Side-chain swaps in a nanobody against a Clostridium DUF2922 protein

The target is a DUF2922 domain-containing protein from Clostridium: MSNILSISFITSNGSKASLSIADVRENITKEEIENLMNLIIRKGYFETKNGSLIAINAAKIVKKEENKVI

The starting nanobody, numbered sequentially rather than by an antibody scheme, is: EVQLLESGGGLVQPGGSLRLSCAASGFTFSDHAMSWVRQAPGKGPEWVSGIFPGGLGTYYARSVEGRFTISRDNSKNTLYLQMNSLRAEDTAVYYCAKNATPSLDGDGVSYDHRGQGTLVTVSS

The predicted pose of the binder on its target:
């Protein structure tokens, strides 16, 4: 089972930008997610056409399970 | 001095797979975000995938998501890219890059350092 962390940020011109993080540990905590998002903002790992990422908007974890029915 | 040495490129048919490696030295590998960047003939650099330090996860350009897997082995100071379901548009020189800053909605990327690259050709 792999977890995908879907996160979004506010850009410097007020738009939203999103990013999917793969291979996230199954037991990742809210604190770890917030620390990652703040690291992304602080280090400037990403740019957008709407400016830099300046604030956290949202985060969710998407879990994938396969159940073969046929 | 920072050194990055890519290997594993070659000629492969569409639908095929390759695994790239990047040997790193001259810095504390485990402390840095690492990326793969590619450059097709006549085009500017395109960011492909990145991996955060500290096991915080991986991320991908939309054009390769679901087909490529980035990984690292900090004990060997080595970055990897597993490329599956290769397409003709994946043909490029692939570079290992330290601390890349890709554009989430464009093609631009900057980085501290890159290697000399390894050529991947996808052709029938």
């Amino acid at each position: 089972m792999s977890n995908i962390l879907s996160i979004s940020f506010i850009t410097s011109n007020g738009s939203k930008a999103s990013l999917s993080i793969a291979d996230v540990r199954e037991n990742i905590t809210k604190e770890e997610i917030e620390n990652l998002m703040n690291l992304i903002i602080r280090k400037g790992y990403f740019e957008t056409k709407n400016g830099s990422l300046i604030a956290i908007n949202a985060a969710k974890i998407v879990k994938k399970e396969e159940n073969k029915v046929i | 001095e920072v050194q990055l040495l890519e290997s594993g490129g070659g000629l492969v048919q569409p639908g095929g797979s390759l695994r790239l490696s990047c040997a790193a030295s001259g810095f504390t590998f485990s402390d840095h975000a690492m990326s793969w960047v590619r450059q097709a003939p006549g085009k500017g650099p395109e960011w492909v995938s990145g991996i955060f330090p500290g096991g915080l996860g991986t991320y991908y350009a939309r054009s390769v998501e679901g087909r490529f897997t980035i990984s690292r082995d900090n004990s060997k100071n080595t970055l990897y890219l597993q490329m599956n379901s290769l397409r003709a548009e994946d043909t490029a020189v692939y570079y290992c890059a330290k601390n890349a800053t890709p554009s989430l909605d464009g093609d631009g990327v900057s980085y501290d350092h890159r290697g000399q690259g390894t050529l991947v050709t996808v052709s029938s």

All structures and outcomes described here are computed predictions, and none has been measured.

The first candidate swaps P to G at position 102 and S to P at position 103, in the binder's CDR3. P102 rests on target F46 and shares a backbone hydrogen bond with E47, while S103 only grazes target E47 and T48. Predicted affinity is about unchanged, so the starting design remains the incumbent. G102 bonds to the backbone of target Y45 instead, and binder T101 loses its contact with E47, so gains and losses may cancel.

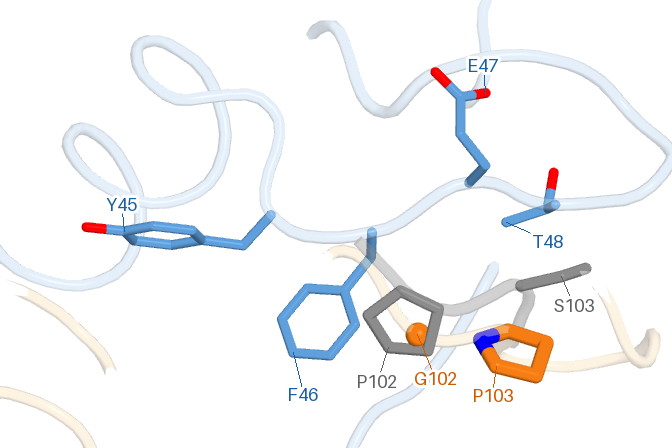
P to G at 102 and S to P at 103 beside target Y45 to T48, with old side chains gray, new ones orange and target residues blue. Dashes in these pictures mark polar contacts in a single prediction; a bond that most other predictions lack is treated as absent in the text.

The next candidate swaps D to E at position 105 in CDR3, where the aspartate lies against target T48 and K49 and hydrogen bonds to the K49 backbone. The swap is expected to make little difference, and the incumbent stays. Glutamate makes the same contacts, which suggests there is room for a longer acidic side chain.

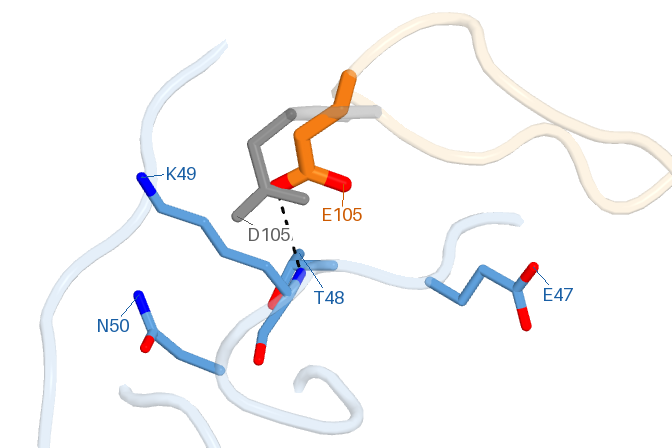
D to E at 105, with target E47, T48, K49 and N50.

Another single swap, S to N at position 103, replaces the serine that skims target E47 and T48. Predicted binding holds roughly level, and the swap is not kept. Asparagine settles against target T48, but that added contact appears to be worth little.

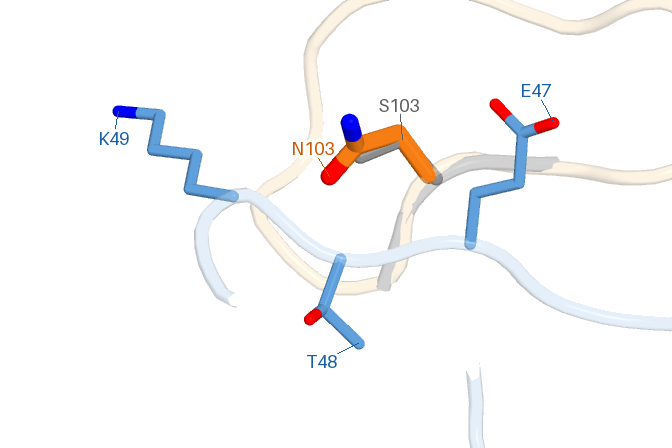
S to N at 103, with target E47, T48 and K49.

In CDR2, a candidate combines G to N at position 57 with Y to F at position 59. G57 lightly brushes target I21, A22 and D23, and Y59 leans on target L19 and F46. The pair is predicted to diminish binding and is dropped. No reliable placement emerges, so there are no new contacts to read. A side chain at 57 might crowd the target strand, or the tyrosine hydroxyl might matter.

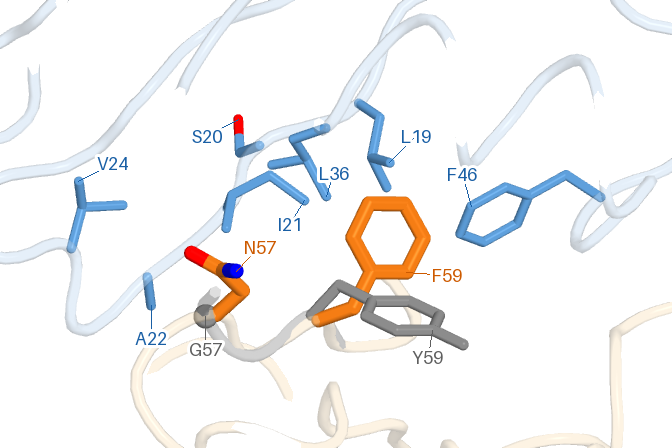
G to N at 57 and Y to F at 59, overlaid on the earlier pose near target L19, I21, A22 and F46.

Back in CDR3, the swaps are T to I at position 101 and P to M at position 102. T101 touches target Y45, F46 and E47, and P102 has its F46 contact and backbone bond to E47. Predicted affinity rises, and this candidate becomes the incumbent. I101 touches only target E47, but M102 lies against Y45 and F46 and bonds to the backbones of both Y45 and E47. Binder P53 and T58 also gain packing against target L39 and D23, respectively. Unlike proline, methionine has a backbone NH to donate, which plausibly improves pairing with the target loop, though neither swap is tested alone.

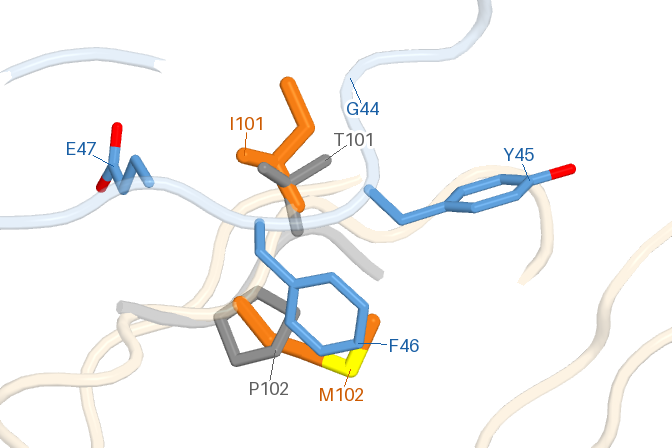
T to I at 101 and P to M at 102, with target G44 to E47.

The following candidate swaps G to L at position 54 in CDR2 and M to V at position 102. G54 has only a glancing contact with target R25, whereas M102 covers target Y45 and F46. The combination is expected to hurt, and the incumbent stands. Leucine gains no real hold on R25. Valine keeps both backbone bonds but loses the packing on Y45, and binder T58 eases away from target D23. Valine's shorter reach is one possible cause, and the loss of a flexible glycine is another.

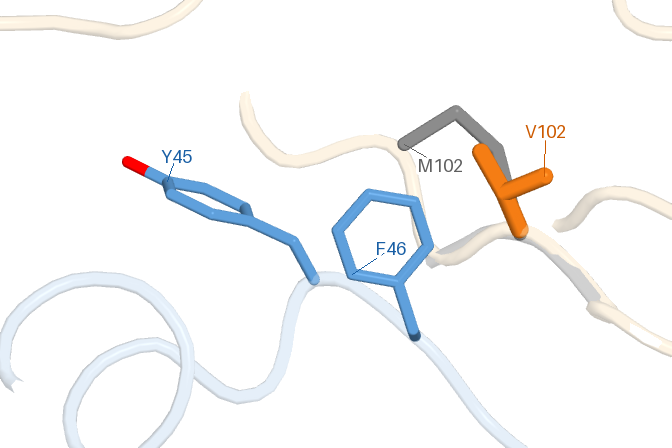
M to V at 102, with target Y45 and F46.

Next comes N to Y at position 99, a CDR3 site where asparagine makes no lasting contact with the target. The swap is predicted to boost binding greatly and is carried forward. Y99 lies against target K43 and Y45 and hydrogen bonds to the K43 backbone. CDR2 contacts shift too: binder L56 gains target I28 and binder Y59 gains I21, while binder F52 loses I21 and F46 and binder P53 loses L39. This lone swap earns the credit, probably because tyrosine spans a gap that asparagine cannot, offering both a ring and a hydroxyl.

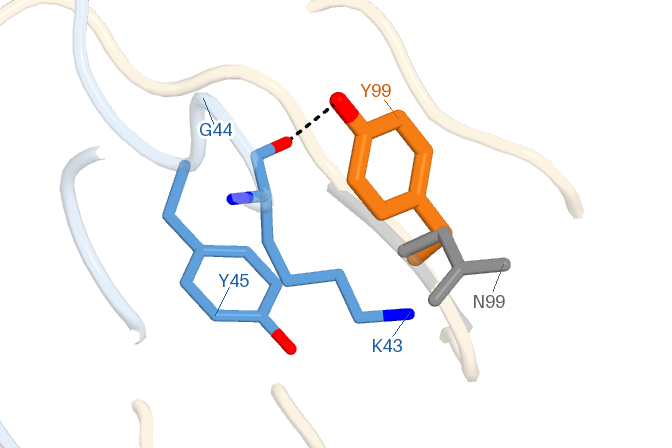
N to Y at 99, with target K43, G44 and Y45.

A candidate then pairs T to P at position 58 in CDR2 with D to E at position 105. T58 hydrogen bonds to target D23 and to the A22 backbone, partly through its own backbone, and D105 holds target T48 and K49. Predicted affinity falls sharply, and neither swap is kept. The complex cannot be placed with confidence. Since E105 is neutral in the starting design, suspicion falls on proline, which lacks both the backbone NH and the hydroxyl of threonine.

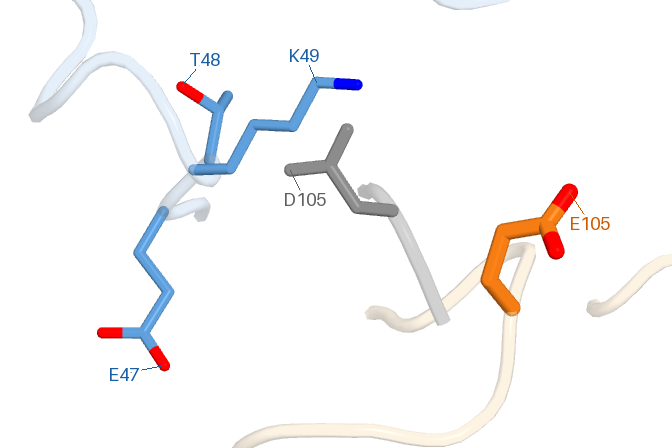
D to E at 105, overlaid on the earlier pose beside target E47, T48 and K49.

Two CDR3 swaps follow, A to S at position 100 and D to S at position 105. A100 just reaches target Y45, and D105 sits against target T48 and K49. Together they are expected to hurt badly, leaving the incumbent in place. S100 adds no contact, and S105 keeps its hold on K49 but loses T48. Binder F52 and P53 regain target F46 and L39, while binder Y59 loses I21. Removing a negative charge beside a lysine may be costly, but so may a polar group at 100.

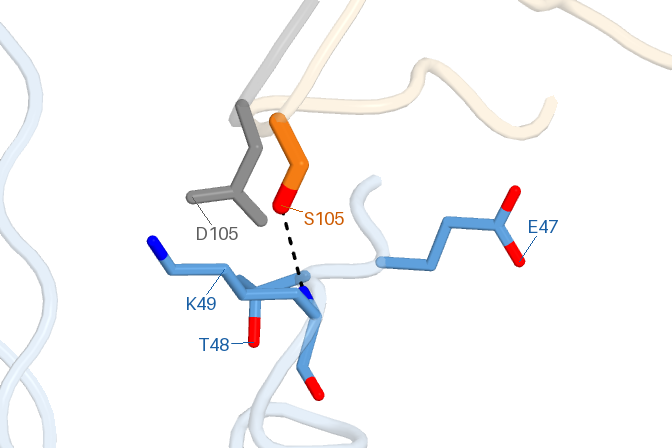
D to S at 105, with target E47, T48 and K49.

The swap of I to H at position 101 replaces a side chain that rests on target E47. It is predicted to diminish binding severely and is discarded. Histidine keeps that contact and adds hydrogen bonds to target E47 and the G44 backbone, while binder Y59 loses target I21. These contacts do not explain so large a drop. The new bonds may fail to repay the cost of stripping water from a polar ring.

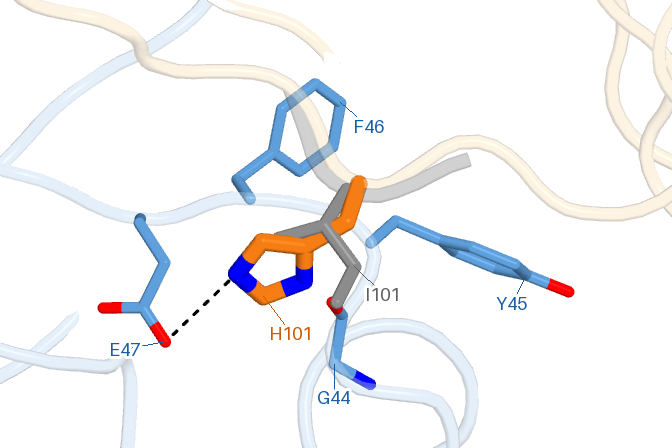
I to H at 101, with target G44, Y45, F46 and E47.

Another candidate swaps L to Y at position 56 in CDR2 and A to F at position 100. L56 nestles against target I28 and L36, and A100 is at the fringe of target Y45. Predicted affinity falls a long way, so the incumbent stays. Y56 trades I28 for target E32, and F100 presses on Y45. Binder F52 and P53 gain contacts, but binder Y59 loses target I21, and the hydrogen bonds from binder G54 to target R25 and binder Y99 to target K43 disappear. The bulkier rings may be displacing useful neighbors.

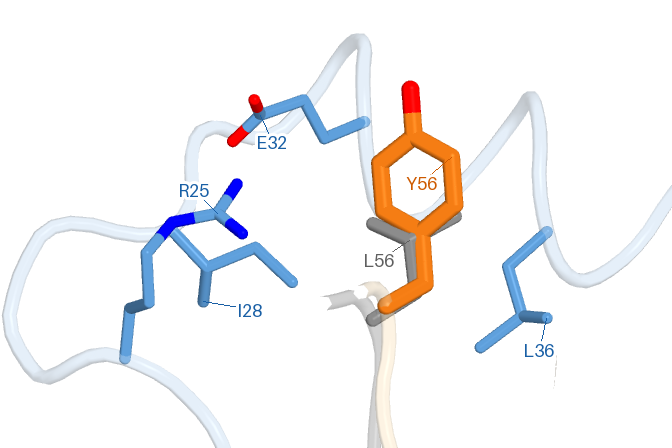
L to Y at 56, with target R25, I28, E32 and L36.

The next pair is A to P at position 33 in CDR1 and T to S at position 58. A33 touches target Y45, and T58 makes its hydrogen bonds to target A22 and D23. This candidate is expected to help, and both swaps pass into the incumbent. P33 still meets Y45, while S58 retains only the bond between its backbone and that of A22. Binder F52 exchanges target Y45 for I21, binder Y59 exchanges I21 for L19, and binder L56 loses L36. The contacts give no clear reason for the gain. Proline may stiffen CDR1, but its share cannot be separated from serine's.

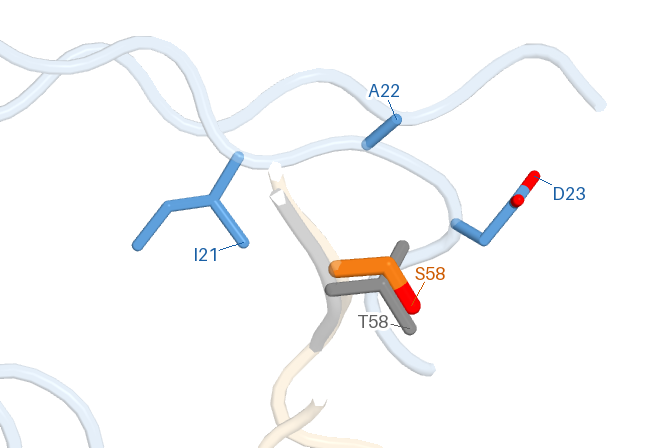
T to S at 58, with target I21, A22 and D23.

A candidate now restores two starting residues, with S to T at position 58 and M to P at position 102. S58 pairs with the backbone of target A22, while M102 pairs with those of target Y45 and E47 and touches F46. The result is a steep fall in predicted affinity, and the incumbent is retained. T58 recovers its former hydrogen bonds, but P102 loses the bond to Y45, and binder Y99 lets go of target K43. New packing elsewhere on target F46 and L36 does not compensate. Proline's missing NH is a likely contributor.

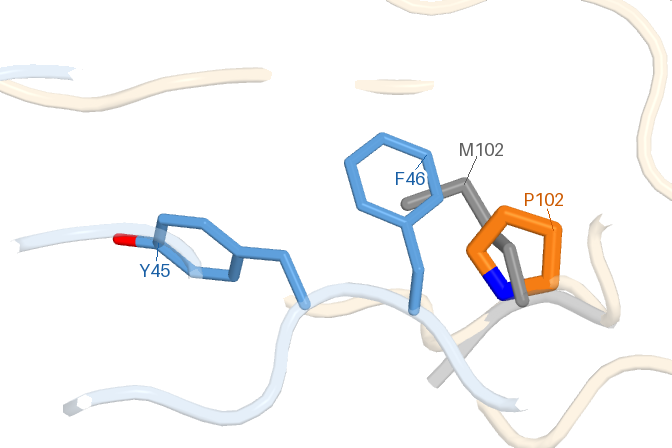
M to P at 102, with target Y45 and F46.

The swaps I to H at position 101 and D to Y at position 105 come together next. I101 contacts target E47, and D105 contacts target T48 and K49, bonding to the latter's backbone. They are predicted to diminish binding greatly and are set aside. H101 bonds to the backbone of target G44 and touches Y45 and E47. Y105 keeps the packing but not the hydrogen bond, and binder Y99 no longer lies against target K43. Histidine alone is already costly, so the effect of the tyrosine is uncertain.

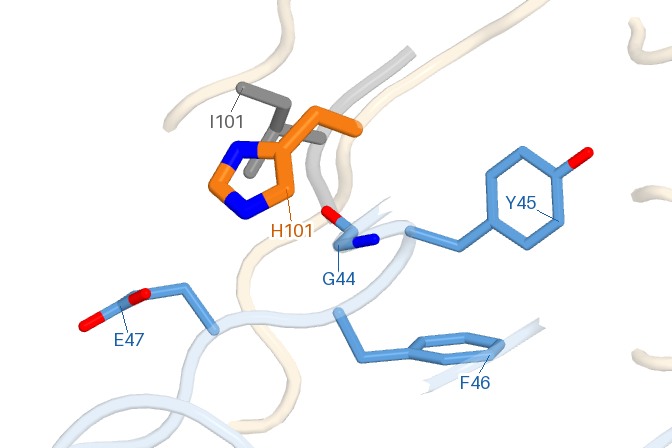
I to H at 101, shown among target G44 to E47.

Another candidate joins G to Y at position 55 in CDR2 with M to V at position 102. G55 shares a backbone hydrogen bond with target R25, and M102 runs along target Y45 to E47. Predicted affinity falls, and the incumbent holds. Y55 keeps its bond and adds packing on R25, V102 preserves methionine's current contacts, and binder F52 gains target F46, so the contacts leave the loss unexplained. Both candidates with V102 fare worse, but both also replace a CDR2 glycine.

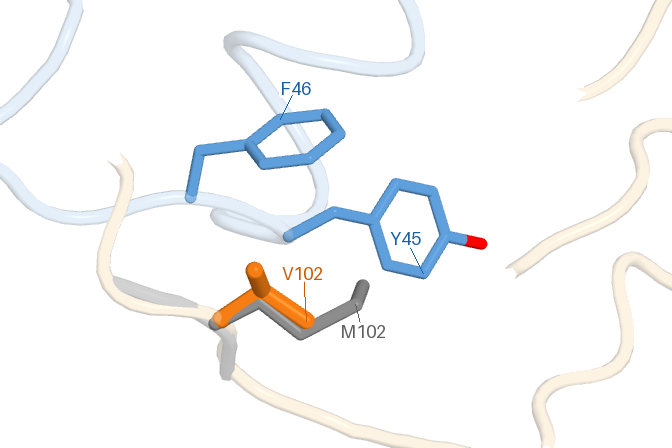
M to V at 102, beside target Y45 and F46.

Further along CDR3, the swaps are S to G at position 103 and L to W at position 104. S103 scarcely meets target E47, while L104 sits on target F46 and T48 and pairs with the E47 backbone. The candidate is expected to hurt substantially and is not adopted. G103 stays peripheral, and tryptophan spreads onto target A17, S18, L19 and L53, but binder D105 loses its entire hold on T48 and K49. The large ring may win its surface by pulling the adjacent residue off the target, although glycine could also loosen the loop.

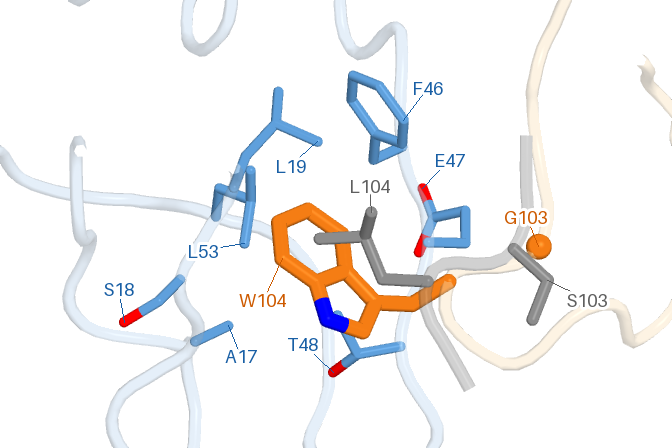
S to G at 103 and L to W at 104, with target A17 to L19, F46 to T48 and L53.

A further candidate swaps Y to H at position 59 and Y to N at position 99. Y59 lies on target L19 and F46, and Y99 engages target K43 and Y45. Predicted affinity falls heavily, so both tyrosines stay. H59 keeps the same partners, whereas N99 makes no stable contact. This agrees with the earlier gain from Y99, though a more polar ring at 59 may add to the loss.

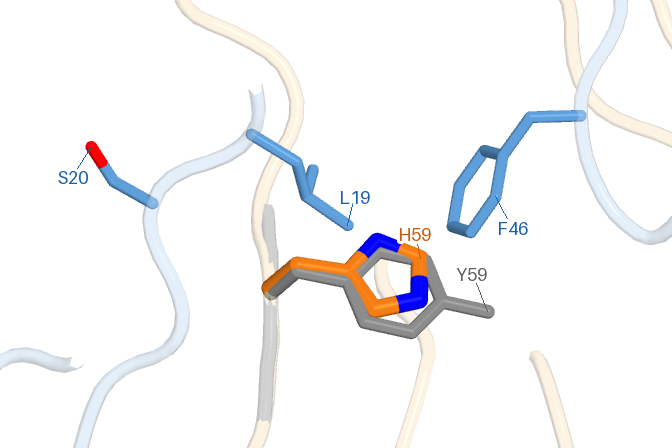
Y to H at 59, with target L19, S20 and F46.

Two methionines enter with F to M at position 52 in CDR2 and L to M at position 104. F52 fits against target I21, L36 and I40, and L104 against target F46 and T48. The pair is predicted to diminish binding drastically and is rejected. No dependable bound arrangement is found. Flexible methionines may fill these hydrophobic sites less snugly than a ring and a branched chain, but either swap could be responsible.

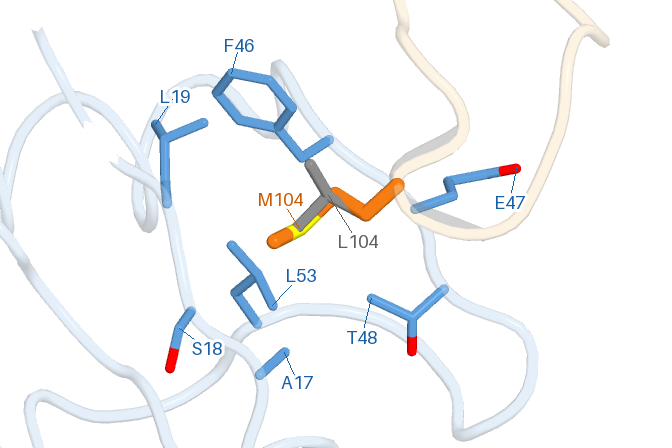
L to M at 104, with target residues including L19, F46, T48 and L53.

The swap of A to W at position 100 replaces the alanine that lightly meets target Y45. It is expected to hurt greatly, and alanine stays. The variant's position on the target is too uncertain to assign contacts. Tryptophan may simply not fit, and the poor showing of the candidates carrying serine or phenylalanine here is consistent with a need for something both small and nonpolar.

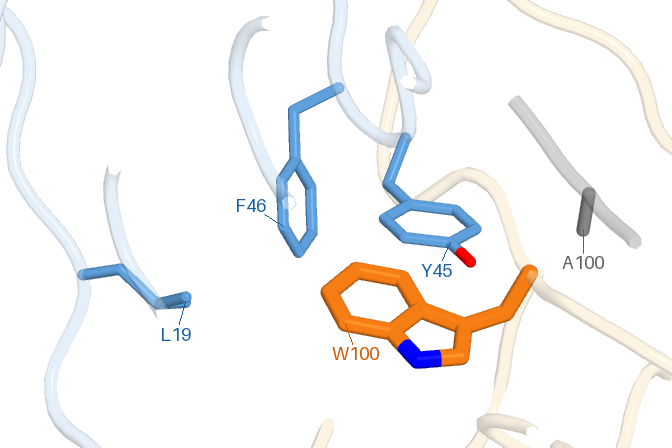
A to W at 100, overlaid on the earlier pose near target L19, Y45 and F46.

The best design overall carries A to P at position 33, T to S at position 58, N to Y at position 99, T to I at position 101 and P to M at position 102. Its predicted binding is far better than the starting design's, and its interface is modelled with confidence.

Its sequence is: EVQLLESGGGLVQPGGSLRLSCAASGFTFSDHPMSWVRQAPGKGPEWVSGIFPGGLGSYYARSVEGRFTISRDNSKNTLYLQMNSLRAEDTAVYYCAKYAIMSLDGDGVSYDHRGQGTLVTVSS

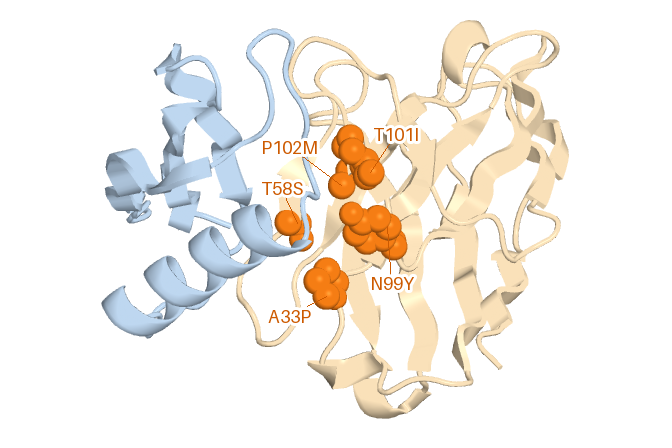
The whole final complex, with the target pale blue, the binder pale orange and side chains that differ from the start as orange spheres.

The predictions favor a binder whose CDR3 follows the target from K43 to K49. The clearest preference is tyrosine at 99, reaching target K43 and Y45. Methionine at 102 and leucine at 104 combine backbone pairing with hydrophobic cover for target F46. Alanine suits 100, isoleucine is preferred to histidine at 101, and either acidic residue appears to serve at 105 beside target K49. Position 103 seems more tolerant.

Elsewhere, the favored binder sets F52 against target I21, L36 and I40, L56 against I28, and Y59 against L19 and F46. Its glycines at 54 and 55 bond through their backbones to target R25. Binder P33, on target Y45, and S58, on the target A22 backbone, are supported only as a pair.

The predictions argue most directly against tryptophan at 100 and histidine at 101. Paired swaps also caution against proline at 58 or 102, valine at 102, larger rings at 56 or 104, and replacing the CDR2 glycines. Extra contacts alone are a poor guide to predicted affinity, especially when they come at the expense of hydrogen bonds to the target's backbone.